# Substitutions in an antibody Fv against a RelE/ParE family toxin

The target is a type II toxin-antitoxin system RelE/ParE family toxin from Planctomycetota.

Target sequence: MSLPVVLGPRAQADLRDAFTWYEQQQAGLGRRCLADIGVTFRHIGLFPQGYQQVEGDVRAAPTHRFPYRVYYRLLANEVYVLGVLPDRTDPRHHQRRLARD

Starting Fv, with each chain numbered sequentially: VH: DVQLQESGPSLVKPSQTLSLTCSVTGDSIGNVIWSWIRKFPGNRLEYMGYVFSEEAMGYNPSLKSRISITRDTSKNQYYLDLNSVTTEDTATYYCANNDLDYWGQGTLVTVSA VL: DIVLTQSPATLSVTPGNSVSLSCRASQSVDNYLHWYQQKSHESPRLLIKAVSERVSGIPSRFSGSGSGTDFTLSINSVETEDFGMYFCQQSNGAHYTFGGGTKLEIK

Backbone model:
Amino acid sequence: MSLPVVLGPRAQADLRDAFTWYEQQQAGLGRRCLADIGVTFRHIGLFPQGYQQVEGDVRAAPTHRFPYRVYYRLLANEVYVLGVLPDRTDPRHHQRRLARD
Amino acid sequence: DVQLQESGPSLVKPSQTLSLTCSVTGDSIGNVIWSWIRKFPGNRLEYMGYVFSEEAMGYNPSLKSRISITRDTSKNQYYLDLNSVTTEDTATYYCANNDLDYWGQGTLVTVSA
Amino acid sequence: DIVLTQSPATLSVTPGNSVSLSCRASQSVDNYLHWYQQKSHESPRLLIKAVSERVSGIPSRFSGSGSGTDFTLSINSVETEDFGMYFCQQSNGAHYTFGGGTKLEIK
Repeated sequence: MSLPVVLGPRAQADLRDAFTWYEQQQAGLGRRCLADIGVTFRHIGLFPQGYQQVEGDVRAAPTHRFPYRVYYRLLANEVYVLGVLPDRTDPRHHQRRLARD
Repeated sequence: DVQLQESGPSLVKPSQTLSLTCSVTGDSIGNVIWSWIRKFPGNRLEYMGYVFSEEAMGYNPSLKSRISITRDTSKNQYYLDLNSVTTEDTATYYCANNDLDYWGQGTLVTVSA
Repeated sequence: DIVLTQSPATLSVTPGNSVSLSCRASQSVDNYLHWYQQKSHESPRLLIKAVSERVSGIPSRFSGSGSGTDFTLSINSVETEDFGMYFCQQSNGAHYTFGGGTKLEIK
């Protein structure tokens, strides 16, 4: 049973920022980024308790192909997404580190 | 250039479901937020809700029991269904993108016996 | 809901003069406050986003200011094409809300 995934206003703005940034890097890349985030939303809806709590009742789910985390709270009848933020290894840096914290 | 166009009936009877289509051209609607807004007589604007995907959508609490916003990416369309309408639902209905900087022309829907 | 109160409801002005339109929020909207213009028989048009960011193509006579709960749209040297309705909109709350509008009309 999948719960509906409700995007808070900050999360909606985060999606636009991610889209805009990746589209500026390459046409079509923003769409792929948002599709990856959408897969994570689907997984959260199916398994809302399957991801680690990171602060209080807030949970974080990583995206698969793009370096984002979806921060959400599980409510009685829905998942409430608080934000969609870059990982600490921010892709806006031109060089990627092989070691992660 | 992104263009949005609302379509659907201009007259709906009370207690029926108001169903509108937004056709989007110039871009794909997949996994990007799309919104519905309405303007009542007297110039009051109300944000109705949005759809991102089949799992991710959100609705104005005042409408939550009556509203559904869905999409069909193969037709590049998204939809508004508003159940159990009354004359108070008479308004001009707009579709718009996430930032509300691209709007359709609007379609007037009158709810009358 | 975050209530946005716009004042005045109607503002009469002679072209060439300057005006300021007010939007007050019932609670802080941070910088998530936007301004729209709607002329007769047209869809709303975004003028200013995030308090003060003029959208591309919007004349420089339009400017926005404010923070938190008190916001202002200023129009320097109003032109005849500027008459119409002006709405503020917030995107900080659980769902977006609009102000009641200010009608800008020729004096």

All structures and outcomes here are computed predictions, and none has been tested by experiment.

## H:D27E

H:D27E is predicted to be neutral. In CDR-H1 of the heavy chain (H:), Asp27 forms a salt bridge with Arg31 on a target helix, and glutamate makes the same bridge. The flexible arginine can probably accommodate either length of acidic side chain. The parent sequence, meaning the best design so far, keeps its aspartate.

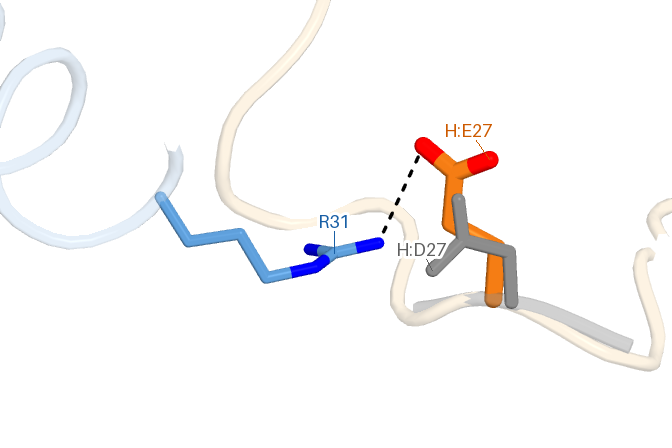
H:D27E beside target Arg31, with the old side chain in gray, the new one in orange and the target's residues in blue. Only one of the repeated predictions is pictured each time, with dashes for its possible hydrogen bonds; the text counts only contacts that most of the models share.

## H:Y50K

Predicted affinity falls sharply with H:Y50K. In the parent, H:Tyr50 of CDR-H2 hydrogen-bonds to the backbone of target Leu7 and packs against Leu7 and Gln12. The mutant cannot be placed on the target with confidence, so its contacts are unknown. A flexible, charged lysine is plausibly a poor replacement for a rigid ring that both covers a leucine and positions a hydroxyl. Tyrosine stays.

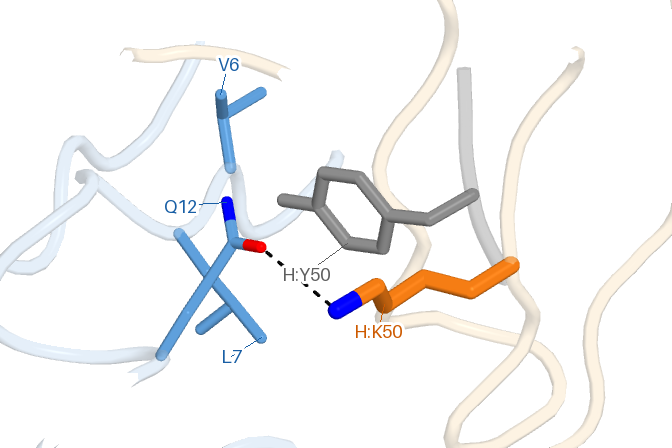
H:Y50K with target Val6, Leu7 and Gln12.

## H:D99M

H:D99M is predicted to be harmless, though it brings no gain. H:Asp99 in CDR-H3 lies against target Arg16 and forms a salt bridge with it. Methionine loses the bridge but keeps the packing, and its pliable chain may fit along the arginine well enough to compensate. The substitution is not carried forward.

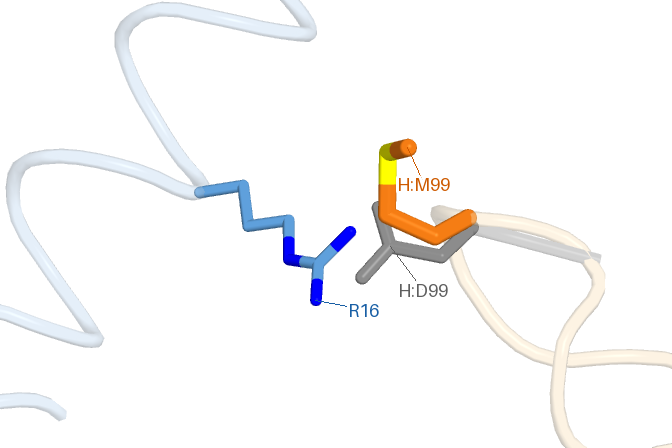
H:D99M next to target Arg16.

## H:D99I

H:D99I is predicted to weaken binding. Like methionine, isoleucine packs against target Arg16 without a salt bridge, so the contacts alone do not explain why the two differ. One possibility is that a stiff side chain, branched close to the backbone, adapts less well to this spot. The parent sequence is unchanged.

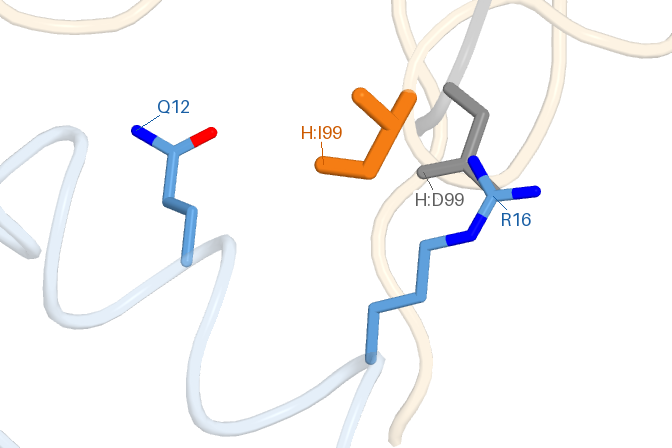
H:D99I with target Gln12 and Arg16.

## H:M57F and L:S91Q

Together, H:M57F and the light-chain (L:) substitution L:S91Q are predicted to strengthen binding. H:Met57 in CDR-H2 pairs its backbone with that of Val5 in a target strand. Phenylalanine preserves that hydrogen bond and adds packing on target Pro4, whose ring is a good partner for an aromatic face.

In CDR-L3, L:Ser91 only grazes target Pro9, while glutamine brushes both Pro9 and Arg16. Elsewhere, H:Asn98 comes to rest against Arg16. Neither substitution is tested alone, so the gain belongs to the pair, and both enter the parent sequence.

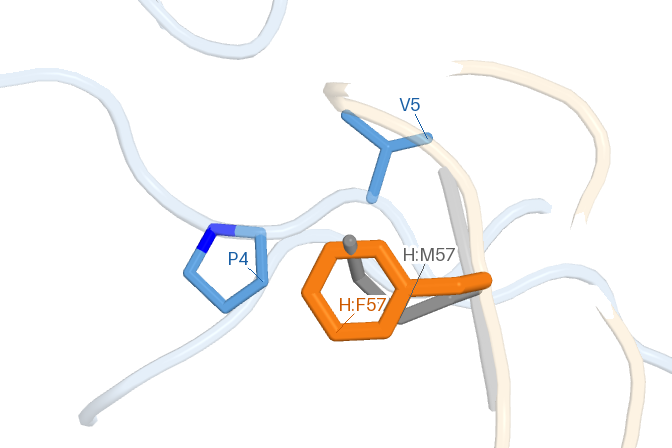
H:M57F with target Pro4 and Val5.

## H:N98Q

Predicted affinity rises with H:N98Q. The asparagine in CDR-H3 packs against target Arg16, whereas glutamine hydrogen-bonds to the backbone of target Gln12. An extra methylene probably gives the amide the reach it needs. A hydrogen bond that L:Tyr96 makes to Arg16 in the parent disappears, but the exchange is favorable overall, and H:Gln98 is carried forward.

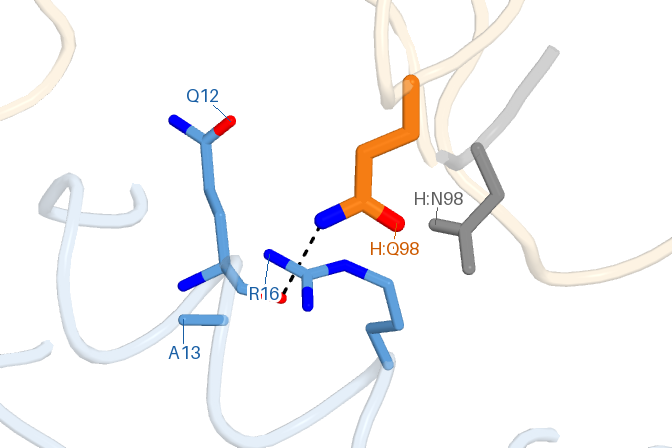
H:N98Q with target Gln12, Ala13 and Arg16.

## H:G30H and L:Y96N

The mutant combining H:G30H and L:Y96N is predicted to be deleterious. H:Gly30 in CDR-H1 has only a glancing contact with target Arg31, and histidine has similarly faint ones with Arg16 and Thr20. In CDR-L3, L:Tyr96 hydrogen-bonds to target Gln12, while the much shorter asparagine makes no consistent contact. Losing that bond is a plausible cause, although the histidine could also be responsible. Neither substitution is kept.

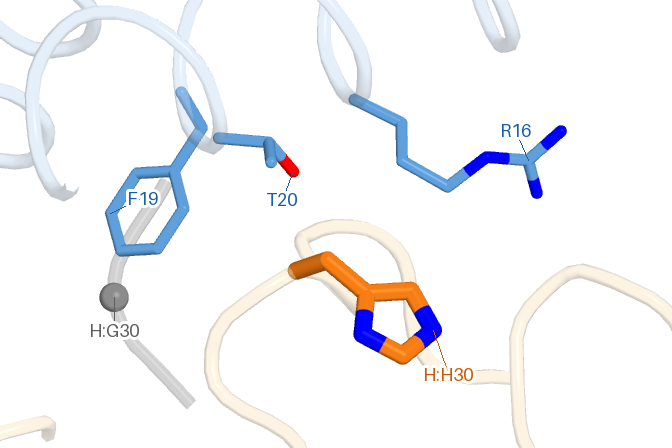
H:G30H with target Arg16, Phe19 and Thr20, the old binder being superimposed on the new pose.

## H:V32F

H:V32F is predicted to be beneficial. In the current parent, H:Val32 of CDR-H1 packs on target Phe19. Phenylalanine keeps that contact and also reaches Arg31 and Leu34, spanning a helical surface where a ring can meet another aromatic, a leucine and the long side chain of an arginine.

H:Phe52 gives up its contact with Leu34, and H:Ala56 its contact with target Phe41. The broader coverage from position 32 apparently outweighs these losses, and this mutant becomes the parent sequence.

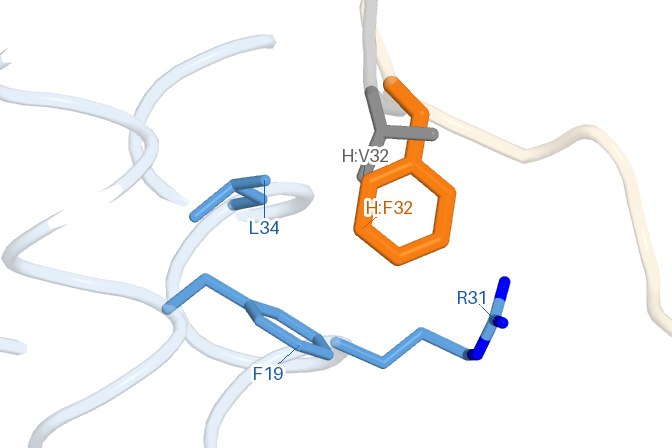
H:V32F with target Phe19, Arg31 and Leu34.

## H:F32V and L:D30H

Predicted affinity falls when H:F32V is paired with L:D30H. The restored valine packs only on target Arg31, leaving Phe19 and Leu34, although H:Phe52 regains Leu34. In CDR-L1, L:Asp30 forms a salt bridge with target Arg100, and histidine has no lasting contact in its place. The preceding mutant already favors phenylalanine over valine, so the reversal probably contributes, while the cost of the lost bridge cannot be separated out. The parent stands.

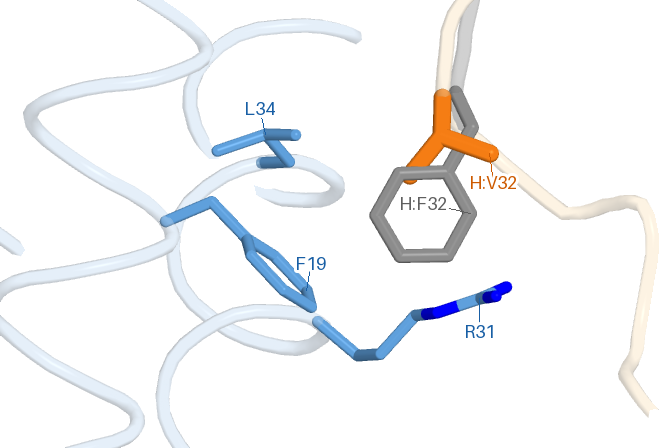
H:F32V with target Phe19, Arg31 and Leu34.

## H:N31R

H:N31R is predicted to be severely damaging. H:Asn31 in CDR-H1 sits against Ala35 on a target helix, and with arginine there no reliable pose emerges. A long, positively charged side chain may be too large for this close approach, and may also be repelled by target Arg31 nearby. Asparagine is retained.

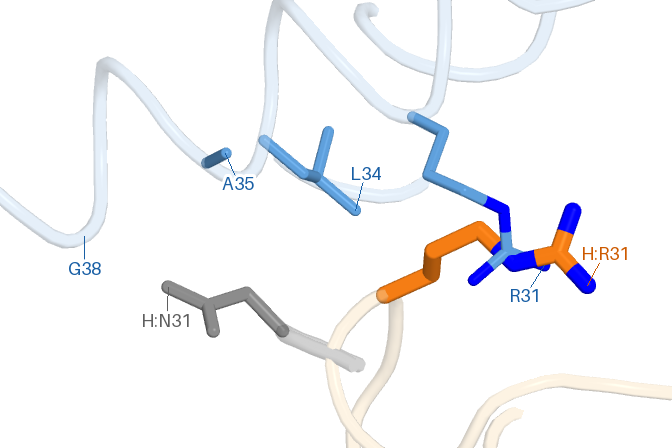
H:N31R with target Arg31, Leu34, Ala35 and Gly38, the mutant being superimposed on the parent's pose.

## H:D99Y

H:D99Y is predicted to be harmful. Tyrosine still packs against target Arg16 but cannot form aspartate's salt bridge. Aromatic rings often stack well on arginine, yet here that does not appear to repay the loss. As with isoleucine, the side chain may be too rigid to adapt as methionine could. H:Asp99 remains.

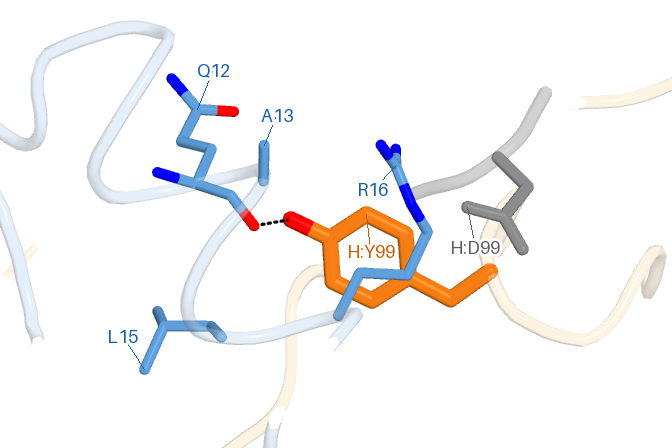
H:D99Y with target Gln12, Ala13, Leu15 and Arg16.

## H:G30D and L:N92E

H:G30D with L:N92E leaves predicted affinity about where it was. Position 30 of the heavy chain goes from skimming target Arg31 to making a backbone hydrogen bond with it, and H:Asn31 gains packing on target Leu34. In CDR-L3, the hydrogen bond from L:Asn92 to target Arg10 gives way to glutamate salt bridges with Arg10 and Arg100.

The contacts look richer and do not explain the lack of gain. Salt bridges near solvent may simply earn little more than it costs to strip water from the charges. Neither substitution is adopted.

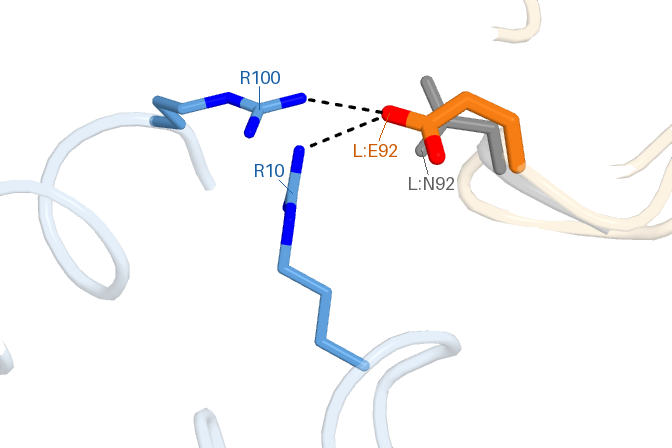
L:N92E with target Arg10 and Arg100.

## H:F52V

H:F52V is predicted to weaken binding greatly. H:Phe52 in CDR-H2 packs on target Leu7, Leu15 and Phe41, a hydrophobic patch where a strand meets helices. The valine mutant has no dependable pose. Valine is also hydrophobic, but it is probably too short to cover this patch, and the parent keeps phenylalanine.

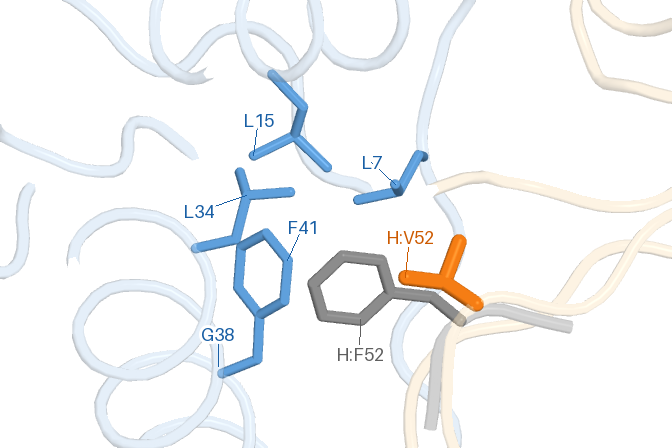
H:F52V with target Leu7, Leu15, Leu34, Gly38 and Phe41.

## H:D99K

With H:D99K, predicted affinity falls. Lysine packs on target Arg16 but replaces the salt bridge with a pairing of like charges. It is about as long and flexible as methionine, which was predicted to be tolerated in an earlier parent, so its positive charge is the likely difficulty. Aspartate stays.

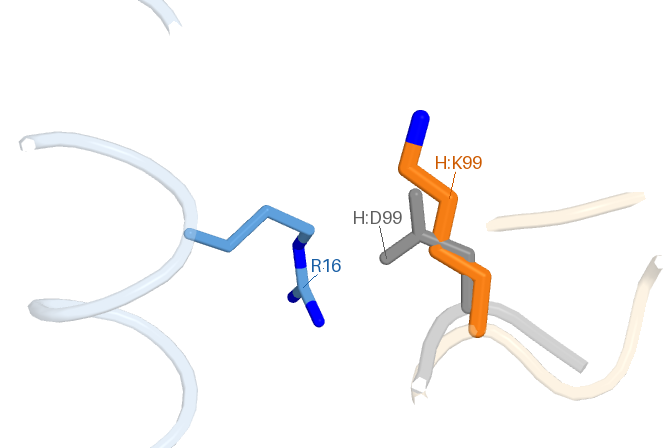
H:D99K next to target Arg16.

## H:G30D

On its own, H:G30D is predicted to be neutral. The glycine's faint contact with target Arg31 again becomes a backbone hydrogen bond, and H:Asn31 again picks up Leu34, with no evident benefit. Since the double mutant behaves similarly, L:N92E also seems to add little. The parent sequence keeps its glycine.

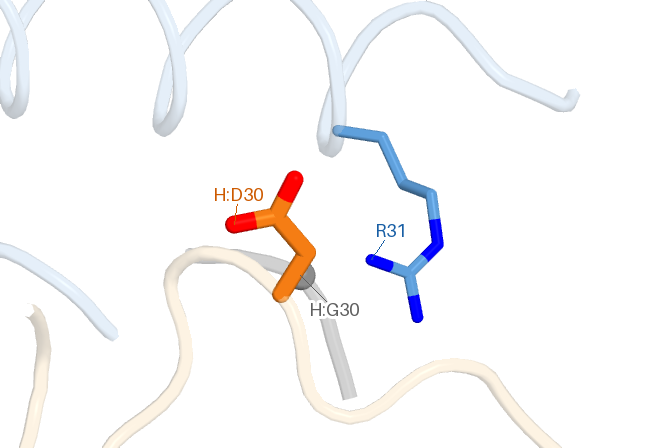
H:G30D beside target Arg31.

## H:F32D and L:Y96Q

The combination of H:F32D and L:Y96Q is predicted to be damaging. Where phenylalanine packs on target Phe19, Arg31 and Leu34, aspartate merely grazes Leu34. Glutamine at L:96 stays in slight contact with target Gln12 but lacks tyrosine's hydrogen bond.

The surrounding contacts also rearrange. H:Asp27 and H:Ser28 lose their bonds to Arg31, and H:Asn31 moves from Ala35 to Phe19, while H:Phe52 gains Leu34 and H:Ala56 gains Leu7. A small charged group on a largely hydrophobic surface may unsettle CDR-H1, though the two substitutions cannot be judged separately. Both are dropped.

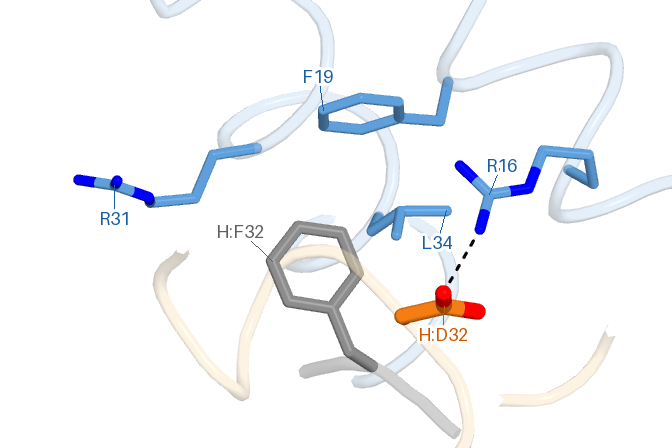
H:F32D with target Arg16, Phe19, Arg31 and Leu34.

## H:Y50A

H:Y50A is predicted to be strongly deleterious. Alanine makes no stable contact with the target, so both the packing on Leu7 and the hydrogen bond to its backbone vanish. The effect extends to CDR-H3, where H:Gln98 loses its bond to Gln12 and H:Asp99 loses Arg16 altogether.

New packing of H:Ile33 on Leu15, H:Phe52 on Leu34 and H:Ala56 on Leu7 does not compensate. Taken with the lysine mutant, this suggests that the tyrosine helps set the position of the whole Fv. It is retained.

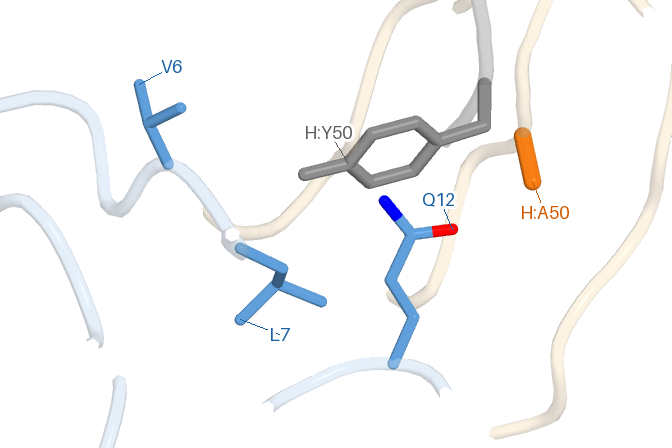
H:Y50A with target Val6, Leu7 and Gln12.

## H:F52L and L:Q91Y

Predicted affinity drops steeply for H:F52L with L:Q91Y. In the parent, H:Phe52 covers target Leu7, Leu15 and Phe41, and L:Gln91 lightly touches Pro9 and Arg16. The mutant yields no pose trustworthy enough to compare. Losing the ring at H:52 would fit the valine result, but a bulky tyrosine at L:91 could also interfere. The parent sequence is unchanged.

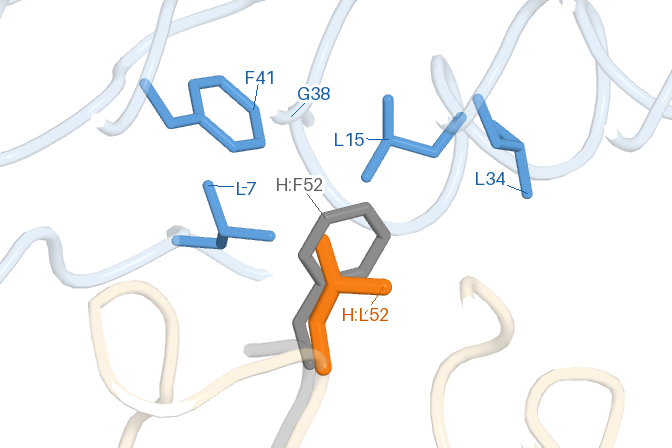
H:F52L with target Leu7, Leu15, Leu34, Gly38 and Phe41.

## The resulting design

The best design carries H:V32F, H:M57F, H:N98Q and L:S91Q. It is predicted to bind far more strongly than the starting Fv, and its interface is modelled with confidence.

Final sequence: VH: DVQLQESGPSLVKPSQTLSLTCSVTGDSIGNFIWSWIRKFPGNRLEYMGYVFSEEAFGYNPSLKSRISITRDTSKNQYYLDLNSVTTEDTATYYCANQDLDYWGQGTLVTVSA VL: DIVLTQSPATLSVTPGNSVSLSCRASQSVDNYLHWYQQKSHESPRLLIKAVSERVSGIPSRFSGSGSGTDFTLSINSVETEDFGMYFCQQQNGAHYTFGGGTKLEIK

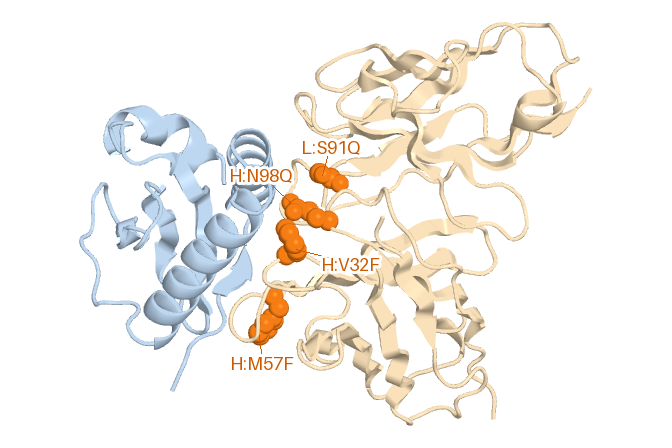
The whole final complex, with the target in pale blue, the binder in pale orange and the side chains that differ from the start as orange spheres.

## What the target wants from a binder

The predictions favor aromatic heavy-chain residues on the target's hydrophobic surfaces. H:Tyr50 supplies a ring and a hydrogen bond at Leu7, H:Phe52 covers Leu7, Leu15 and Phe41, and H:Phe32 spans Phe19, Arg31 and Leu34. Every mutant that puts a smaller or charged side chain in place of one of these rings has lower predicted affinity, with the largest losses at H:50 and H:52.

The target's backbone provides further anchors. H:Glu55 and H:Phe57 pair their main chains with Val5, and glutamine at H:98 is favored over asparagine, probably because it reaches the backbone of Gln12. H:Phe57, which also packs on Pro4, is supported only in combination with L:Gln91. L:Tyr96, bonded to Gln12, is worth keeping, although its replacements are tested only alongside other substitutions.

Around this core, acidic residues meet the target's arginines: aspartate or glutamate at H:27 for Arg31, H:Asp99 for Arg16 and L:Asp30 for Arg100. Methionine is predicted to be tolerated at H:99, but isoleucine, tyrosine and lysine are not, and extra acids at H:30 and L:92 bring no predicted gain. The predictions argue against adding positive charge near these arginines, above all a large basic residue at H:31, where the compact asparagine fits against Ala35.